# Mutating a minibinder against a bacterial anti-sigma factor antagonist

The target was a bacterial anti-sigma factor antagonist.

Target sequence: MVTNILYLMKRHEDVIDYDALIIRVMAADVMVMSNASAIWIFMRTMIQGGAKKIVVDLHGLEYIDSSGINVLIESAKLIRQYKGDIVLLNVPERILTLFKPINLNRFINIFNTEDEVINFFKLI

Starting binder sequence: MEEELEKKKKKTITKLVKKFSKVFLENLKEYMKENGDPKDDPIDIVIKMFLELIQELKESAKKKQ

The two are predicted to dock like this:
Amino acid sequence: MVTNILYLMKRHEDVIDYDALIIRVMAADVMVMSNASAIWIFMRTMIQGGAKKIVVDLHGLEYIDSSGINVLIESAKLIRQYKGDIVLLNVPERILTLFKPINLNRFINIFNTEDEVINFFKLI
Amino acid sequence: MEEELEKKKKKTITKLVKKFSKVFLENLKEYMKENGDPKDDPIDIVIKMFLELIQELKESAKKKQ
Repeated sequence: MVTNILYLMKRHEDVIDYDALIIRVMAADVMVMSNASAIWIFMRTMIQGGAKKIVVDLHGLEYIDSSGINVLIESAKLIRQYKGDIVLLNVPERILTLFKPINLNRFINIFNTEDEVINFFKLI
Repeated sequence: MEEELEKKKKKTITKLVKKFSKVFLENLKEYMKENGDPKDDPIDIVIKMFLELIQELKESAKKKQ
């Protein structure tokens, strides 16, 4: 997984909102049983460490199994307990067809642009 | 004005790095206590991912523009 910072802080005029840190996590090519524990510990560390706005970019994801899906579900459940949220970005069409039957797209918001992600996180 | 914003940004990132490092060590200890030496050794993967996160946060604090 490769991580970058999508959006750190935004100042508007003299009014300051500094809790606008958005952490973008670039998914690996697979999210499966053999790496799910590592991904989960990584996500849990960020959330328990105080990250409130996380976007998982799936554009390079080639395959995901039930273990990978469960990491996404458990991460969303945990971050919401800390009054944050997690969203998905750039879900490949093949992967999206795996998400719809289990209603993952109703549980976790899915976006196709960075602007959509930024605008969503301004509302919370 | 711009200098004050960059100092506050760097301070915020530094606090986050310290918090992530503390929580990471706690989570790693808990994982090793429950699993011992796992056969697939996901601990090395987790450590690599964590170090990449810390490096990316540090680079974000140092951004020249």

All structures and outcomes described here were computed, and none was checked by experiment.

## Mutant 1: K8R/F20Y/E56D

Predicted affinity decreased sharply. In the parent, the starting design, Phe20 on the first helix lay against target Ile23, Met46 and Gly49. Binder Lys8 grazed target Ile16, while Glu56 on the second helix met target Thr3 and Asn4. The mutant could not be placed reliably. Tyrosine may have brought a hydroxyl into a nonpolar site, but the three mutations could not be judged separately.

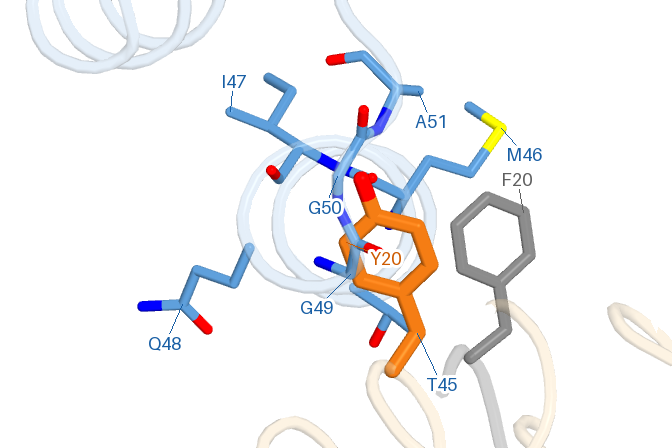
F20Y, overlaid on the parent's pose near target Met46 and Gly49, with the old side chain gray, the new one orange and target residues blue. Here and below, any dashes link polar atoms that lie close in one sampled model; a bond that most other predictions lack is treated as absent in the text.

## Mutant 2: F20M

The modelled interface improved greatly, and this mutant became the parent. Binder Met20 kept the contacts with target Met46 and Gly49 and exchanged Ile23 for Ala51. The binder resettled, bringing its Ile13, Leu16 and Leu57 against target Leu21, Gly50 and Leu6, respectively, while its Ile45 and Met49 left target Ala38. A slender, flexible side chain probably fitted this nonpolar site better than a rigid ring.

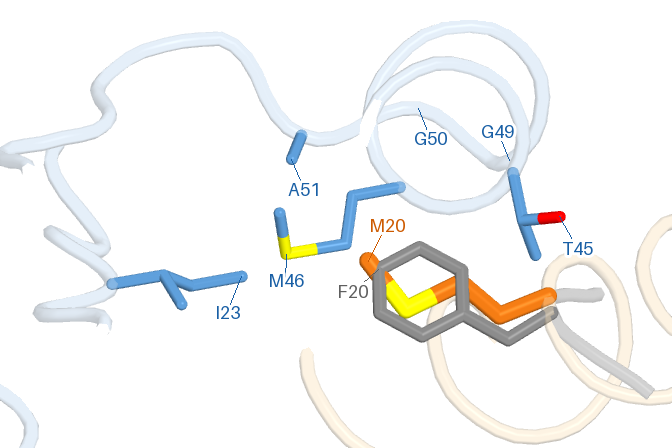
F20M among target Ile23, Met46, Gly49 and Ala51.

## Mutant 3: E6D/P42R/L57F

These mutations caused a large decrease in predicted affinity. Binder position 6 had no lasting contact in either form. Pro42, on the second helix, had rested on target Asn35, whereas Arg42 only brushed Ser34. Phe57 met target Tyr7 and Ile23 in place of the Leu6 and Leu8 touched by leucine. The binder moved, and its Ile13 left target Leu21. Either larger side chain could have disturbed the fit.

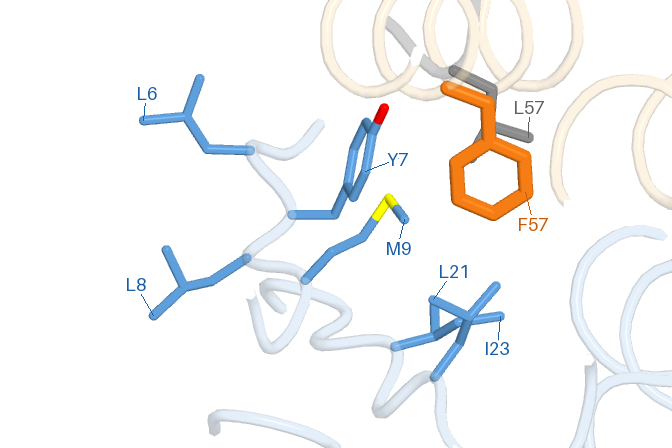
L57F beside target Leu6, Tyr7, Leu8 and Ile23.

## Mutant 4: M20W/F24R/L53M

The modelled interface deteriorated severely, leaving no dependable binding arrangement. In the parent, binder Met20 had occupied the site at target Met46, Phe24 had covered target Thr45, and Leu53 had met target Leu6, Phe42 and Met46. Tryptophan's bulk and arginine's charge were both plausible liabilities in this largely nonpolar region, although neither was tested alone.

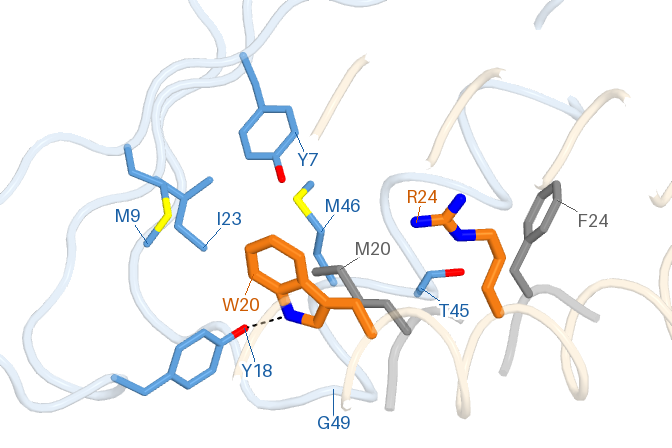
M20W and F24R near target Ile23, Thr45, Met46 and Gly49.

## Mutant 5: E56D

Predicted affinity was essentially unchanged, and the F20M parent was retained. Binder Glu56 had leaned on target Leu6, while the shorter aspartate only skimmed Met9. The binder shifted, and its Leu57 also left target Leu6. Those contacts apparently contributed little in this parent.

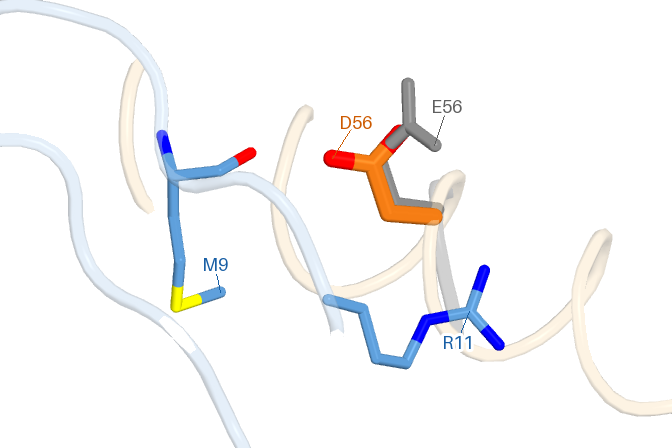
E56D near target Met9 and Arg11, with the parent overlaid on the mutant's pose.

## Mutant 6: K8P/N27F/S60G

A steep decrease in predicted affinity followed, and the mutant found no reliable position. Binder Lys8 had formed a salt bridge with target Asp17 and touched Tyr18. Binder Asn27 had contacted target Ile41 and hydrogen-bonded to Thr45 and Gln48, and binder Ser60 had met target Leu8. Phenylalanine cannot make those hydrogen bonds, and proline and glycine tend to destabilize helices, so any of the three could have contributed.

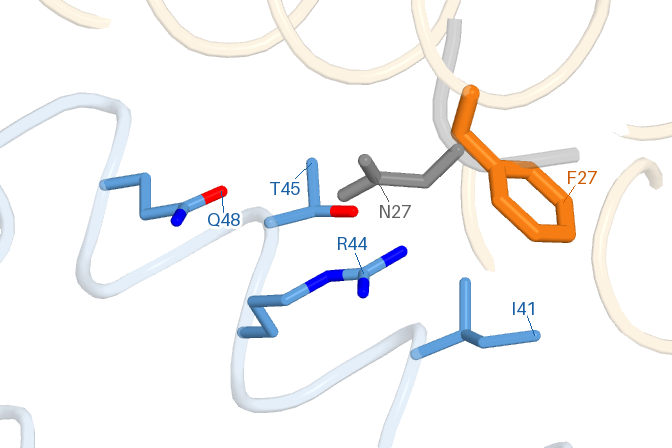
N27F beside target Ile41, Arg44, Thr45 and Gln48.

## Mutant 7: K19R/K39Q/I45Q

The modelled interface improved, and all three mutations were carried into the new parent. Binder Arg19 lay against target Gly49 as lysine had, and loop position 39 still made no lasting contact. Gln45 reached target Ile5, where isoleucine had lacked a steady partner. As the binder adjusted, its Phe24 gained target Ile41 and its Met49 gained Leu6 and Tyr7, although its Leu57 left Leu6. Glutamine may have suited a partly exposed edge, but the gain could not be assigned to one mutation.

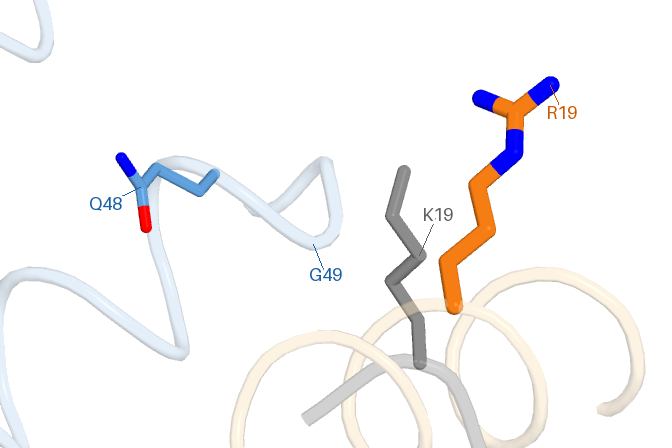
K19R next to target Gln48 and Gly49.

## Mutant 8: V23A

This mutation made no appreciable difference to predicted affinity and was not kept. Binder Val23, on the first helix, had touched target Thr45 and Gln48, and alanine retained only Thr45. The extra reach of valine therefore seemed dispensable.

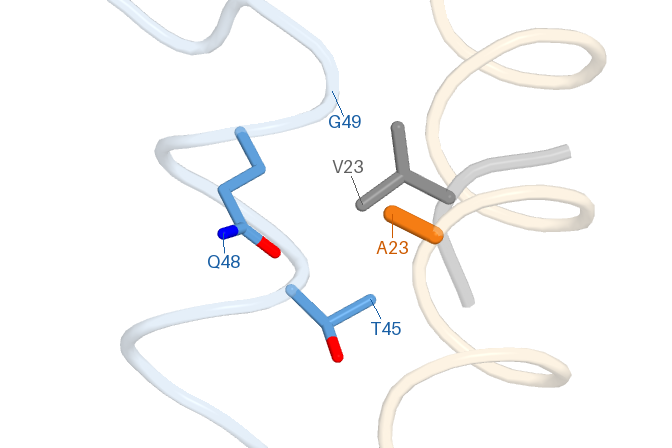
V23A opposite target Thr45 and Gln48.

## Mutant 9: V46K

Predicted affinity decreased markedly. Binder Val46, on the second helix, had nestled among target Ile5, Ala38 and Phe42, whereas lysine lay along Ser37, Ala38 and Ile41. The binder moved, separating its Asn27, Tyr31 and Pro42 from target Ile41, Ser37 and Asn35, respectively. New contacts, including a hydrogen bond from binder Asp41 to target Ser37, did not compensate. A long, charged side chain was probably ill suited to the hydrophobic site that valine had filled.

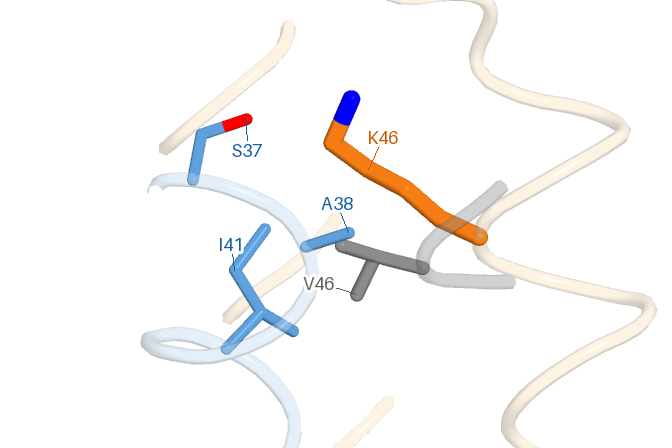
V46K beside target Ser37, Ala38 and Ile41, with the parent overlaid on the mutant's pose.

## Mutant 10: E56D

In the parent carrying K19R/K39Q/I45Q, this mutation made the modelled interface deteriorate. Binder Glu56 now rested on target Leu8, and aspartate, one methylene shorter, held no lasting contact as the binder shifted. The same mutation had been neutral in mutant 5, suggesting that the value of glutamate's length depended on how the second helix sat.

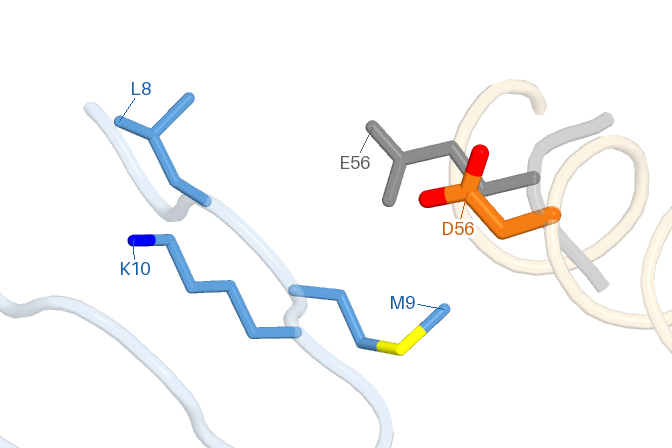
E56D near target Leu8, Met9 and Lys10.

## Mutant 11: M20L

Leucine decreased predicted affinity. Like methionine at binder position 20, it touched target Met46 and Gly49, and it added Thr45. The binder's Leu5, Thr12 and Leu16 made new contacts around target Ile16 and Tyr18, but Leu16 left target Gly50, and binder Gln45 and Met49 left target Ile5 and Leu6. Since phenylalanine had also fared worse than methionine, the site seemed to reward an unbranched, adaptable shape as well as hydrophobicity.

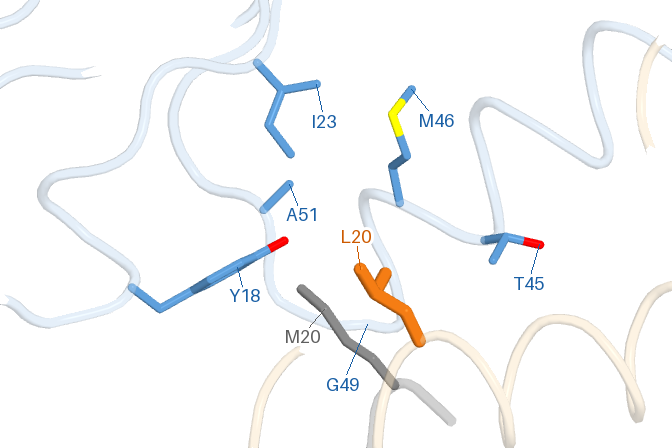
M20L beside target Thr45, Met46 and Gly49.

## Mutant 12: K9R/E30K/Y31F

The modelled interface deteriorated substantially. Binder Arg9 preserved lysine's contact with target Tyr18, but reversing the charge at binder position 30 removed the salt bridge to target Arg44. Binder Phe31 kept target Ile41 while losing tyrosine's contacts with Ser37 and Ala38. Binder Phe24 and Asn27 also left target Ile41, and Asn27 lost its hydrogen bond to Arg44. The damage thus seemed to center on this end of the first helix, with E30K and Y31F both possible causes.

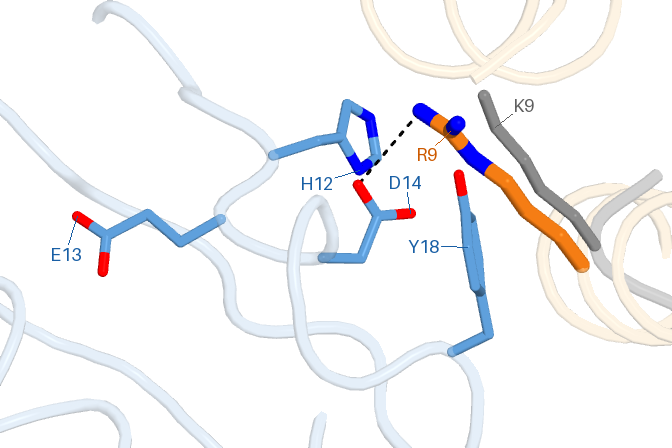
K9R near target Glu13, Asp14 and Tyr18.

## Mutant 13: V23R

Predicted affinity held about level, and the parent stayed in place. Binder Arg23 touched target Gln48 but lost valine's contact with Thr45. The binder shifted, and its Gln45 and Met49 released target Ile5, Leu6 and Tyr7. Tolerance of both alanine and arginine suggested that position 23 lay at the rim, where a long side chain could escape toward solvent.

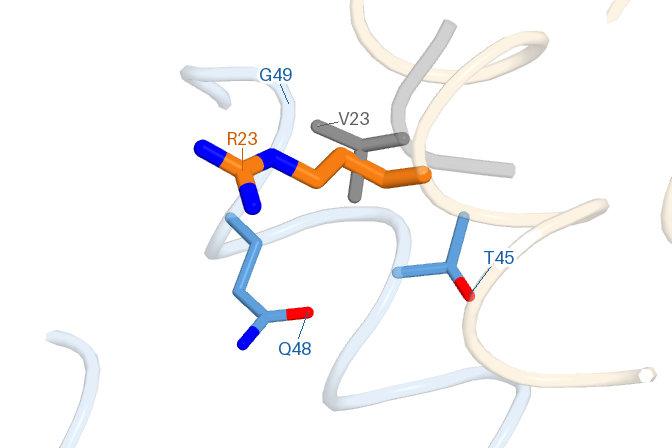
V23R beside target Thr45, Gln48 and Gly49.

## Mutant 14: E30K/S60D/Q65N

Here the decrease in predicted affinity was large. Binder Lys30 placed a positive charge near target Arg44, where glutamate had formed a salt bridge. Binder Asp60 met target Leu8, whereas serine had grazed Glu13, and position 65 remained free. Binder Asn27 and Ile43 lost target Ile41, and binder Met49 lost target Leu6. Both mutants containing E30K fared badly, which pointed to the charge reversal without isolating it.

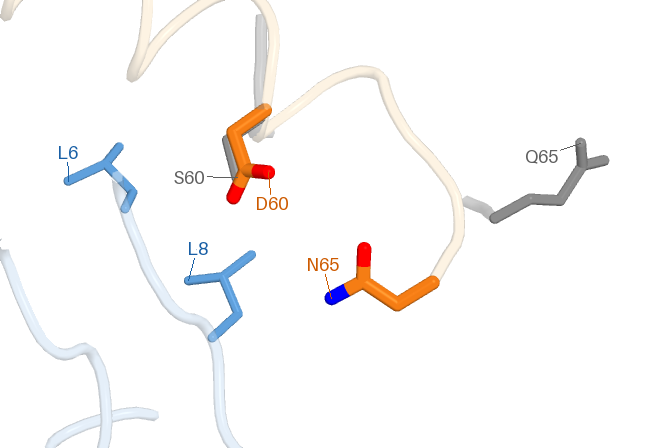
S60D and Q65N with target Leu6 and Leu8, the parent overlaid on the mutant's pose.

## Mutant 15: Q65N

On its own, Q65N left the modelled interface much as it was, and it was not adopted. Neither amide made lasting target contact from the binder's C-terminus. The loss in mutant 14 therefore probably arose from E30K, S60D or both.

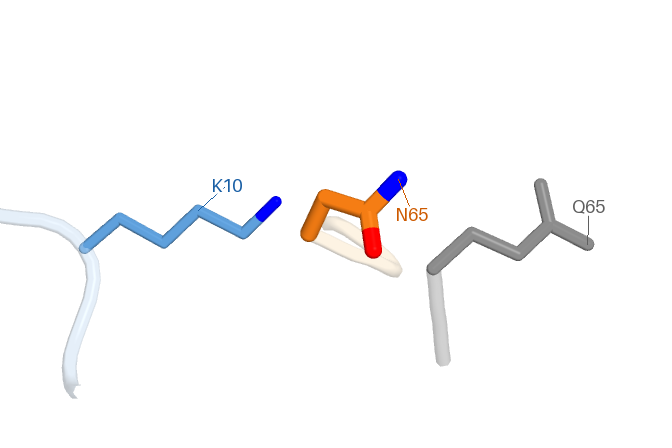
Q65N with target Lys10.

## Mutant 16: L16I/V46A/L53E

Predicted affinity decreased drastically, and no trustworthy complex emerged. Binder Leu16 had lain against target Gly50, Val46 against target Ile5, Ala38 and Phe42, and Leu53 against target Leu8, Phe42 and Met46. Alanine could have left a cavity, and glutamate would have brought a charge into a hydrophobic patch. These effects could not be separated from that of the altered branching at position 16.

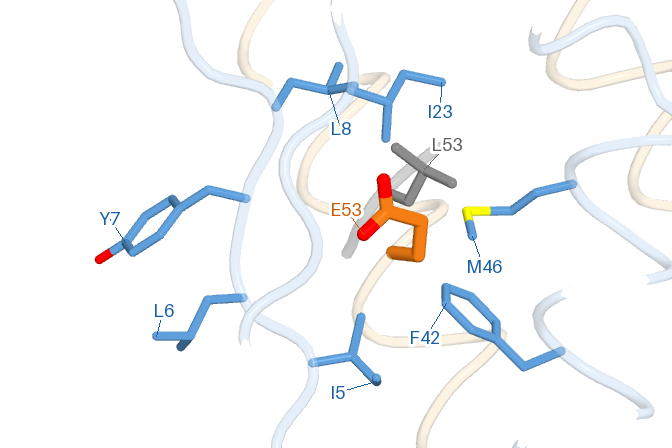
L53E near target Leu8, Phe42 and Met46.

## Mutant 17: R19H

The modelled interface neither improved nor deteriorated appreciably, so arginine was retained. Binder His19 touched target Gly49, as arginine and lysine had, suggesting little need for a particular side chain. Binder Gln45 and Met49 again lost target Ile5, Leu6 and Tyr7 without evident cost.

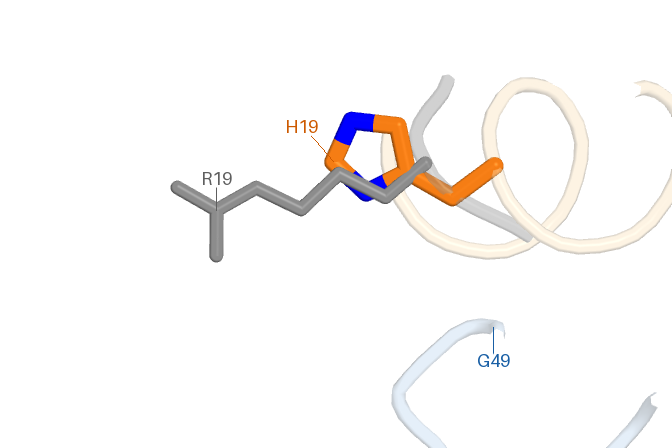
R19H against target Gly49.

## Mutant 18: L5A

Predicted affinity remained about the same, and the mutation was not carried forward. Leu5, near the binder's N-terminus, had rested against target Tyr18, which alanine scarcely reached. The binder shifted, its Gln45 traded target Ile5 for Met1, and its Met49 left target Leu6 and Tyr7. The leucine contact appeared to be peripheral.

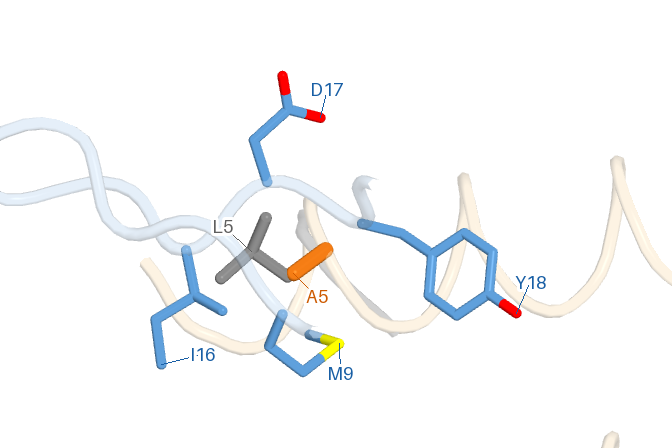
L5A near target Tyr18, with the parent overlaid on the mutant's pose.

## Mutant 19: L16K/F24M/I43V

The modelled interface deteriorated heavily, and the binder's position became uncertain. Binder Leu16 had contacted target Gly50, Phe24 had covered target Ile41 and Thr45, and Ile43 had met target Ala38 and Ile41. Adding a charge at the first site and reducing nonpolar bulk at the others may have undermined the fit, but the individual effects were unresolved.

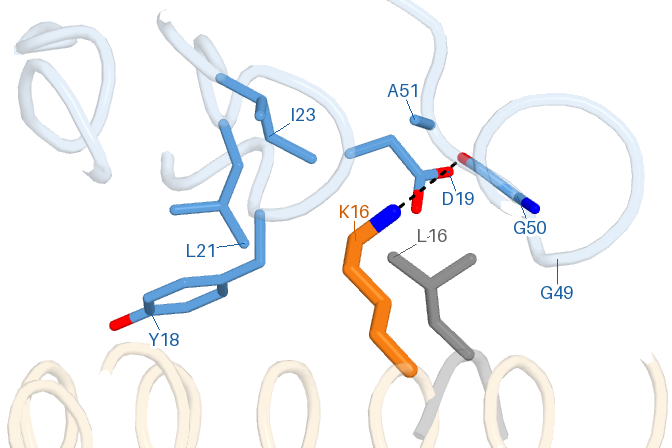
L16K near target Leu21, Gly49, Gly50 and Ala51.

## The resulting design

Mutant 7, carrying K19R/F20M/K39Q/I45Q relative to the start, was the best design overall. Its interface was modelled with confidence, and its predicted affinity was far higher than that of the starting binder.

Final binder sequence: MEEELEKKKKKTITKLVKRMSKVFLENLKEYMKENGDPQDDPIDQVIKMFLELIQELKESAKKKQ

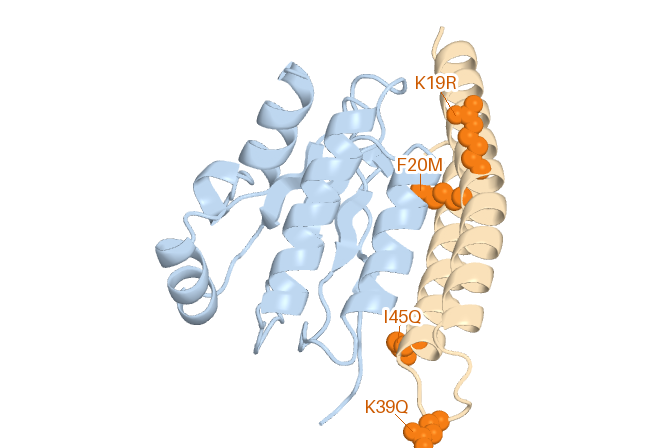
The final complex, with the target pale blue, the binder pale orange and side chains that differ from the start as orange spheres.

## What the predictions favored

The predictions favored a binder that covered the target helix from Ala38 to Gly49 with fitted nonpolar side chains. The clearest preferences were for flexible methionine at binder position 20, against target Met46 and Gly49, and compact valine at 46, against target Ile5, Ala38 and Phe42. Binder Leu16, Phe24, Tyr31, Ile43, Phe50 and Leu53 completed this surface, though none was tested alone.

Alongside it, the models favored keeping binder Asn27 for hydrogen bonds to target Arg44, Thr45 and Gln48, and an acidic residue at 30 opposite Arg44, on evidence from combined mutations. Glutamate at 56 reached target Leu8 where aspartate fell short. Binder positions 5, 19, 23 and 65 tolerated the single mutations tried.

The predictions argued against leucine or phenylalanine at binder position 20 and lysine at 46. Less directly, they also disfavored larger rings at 20, helix-breaking residues, charges in the nonpolar core and a positive charge facing target Arg44.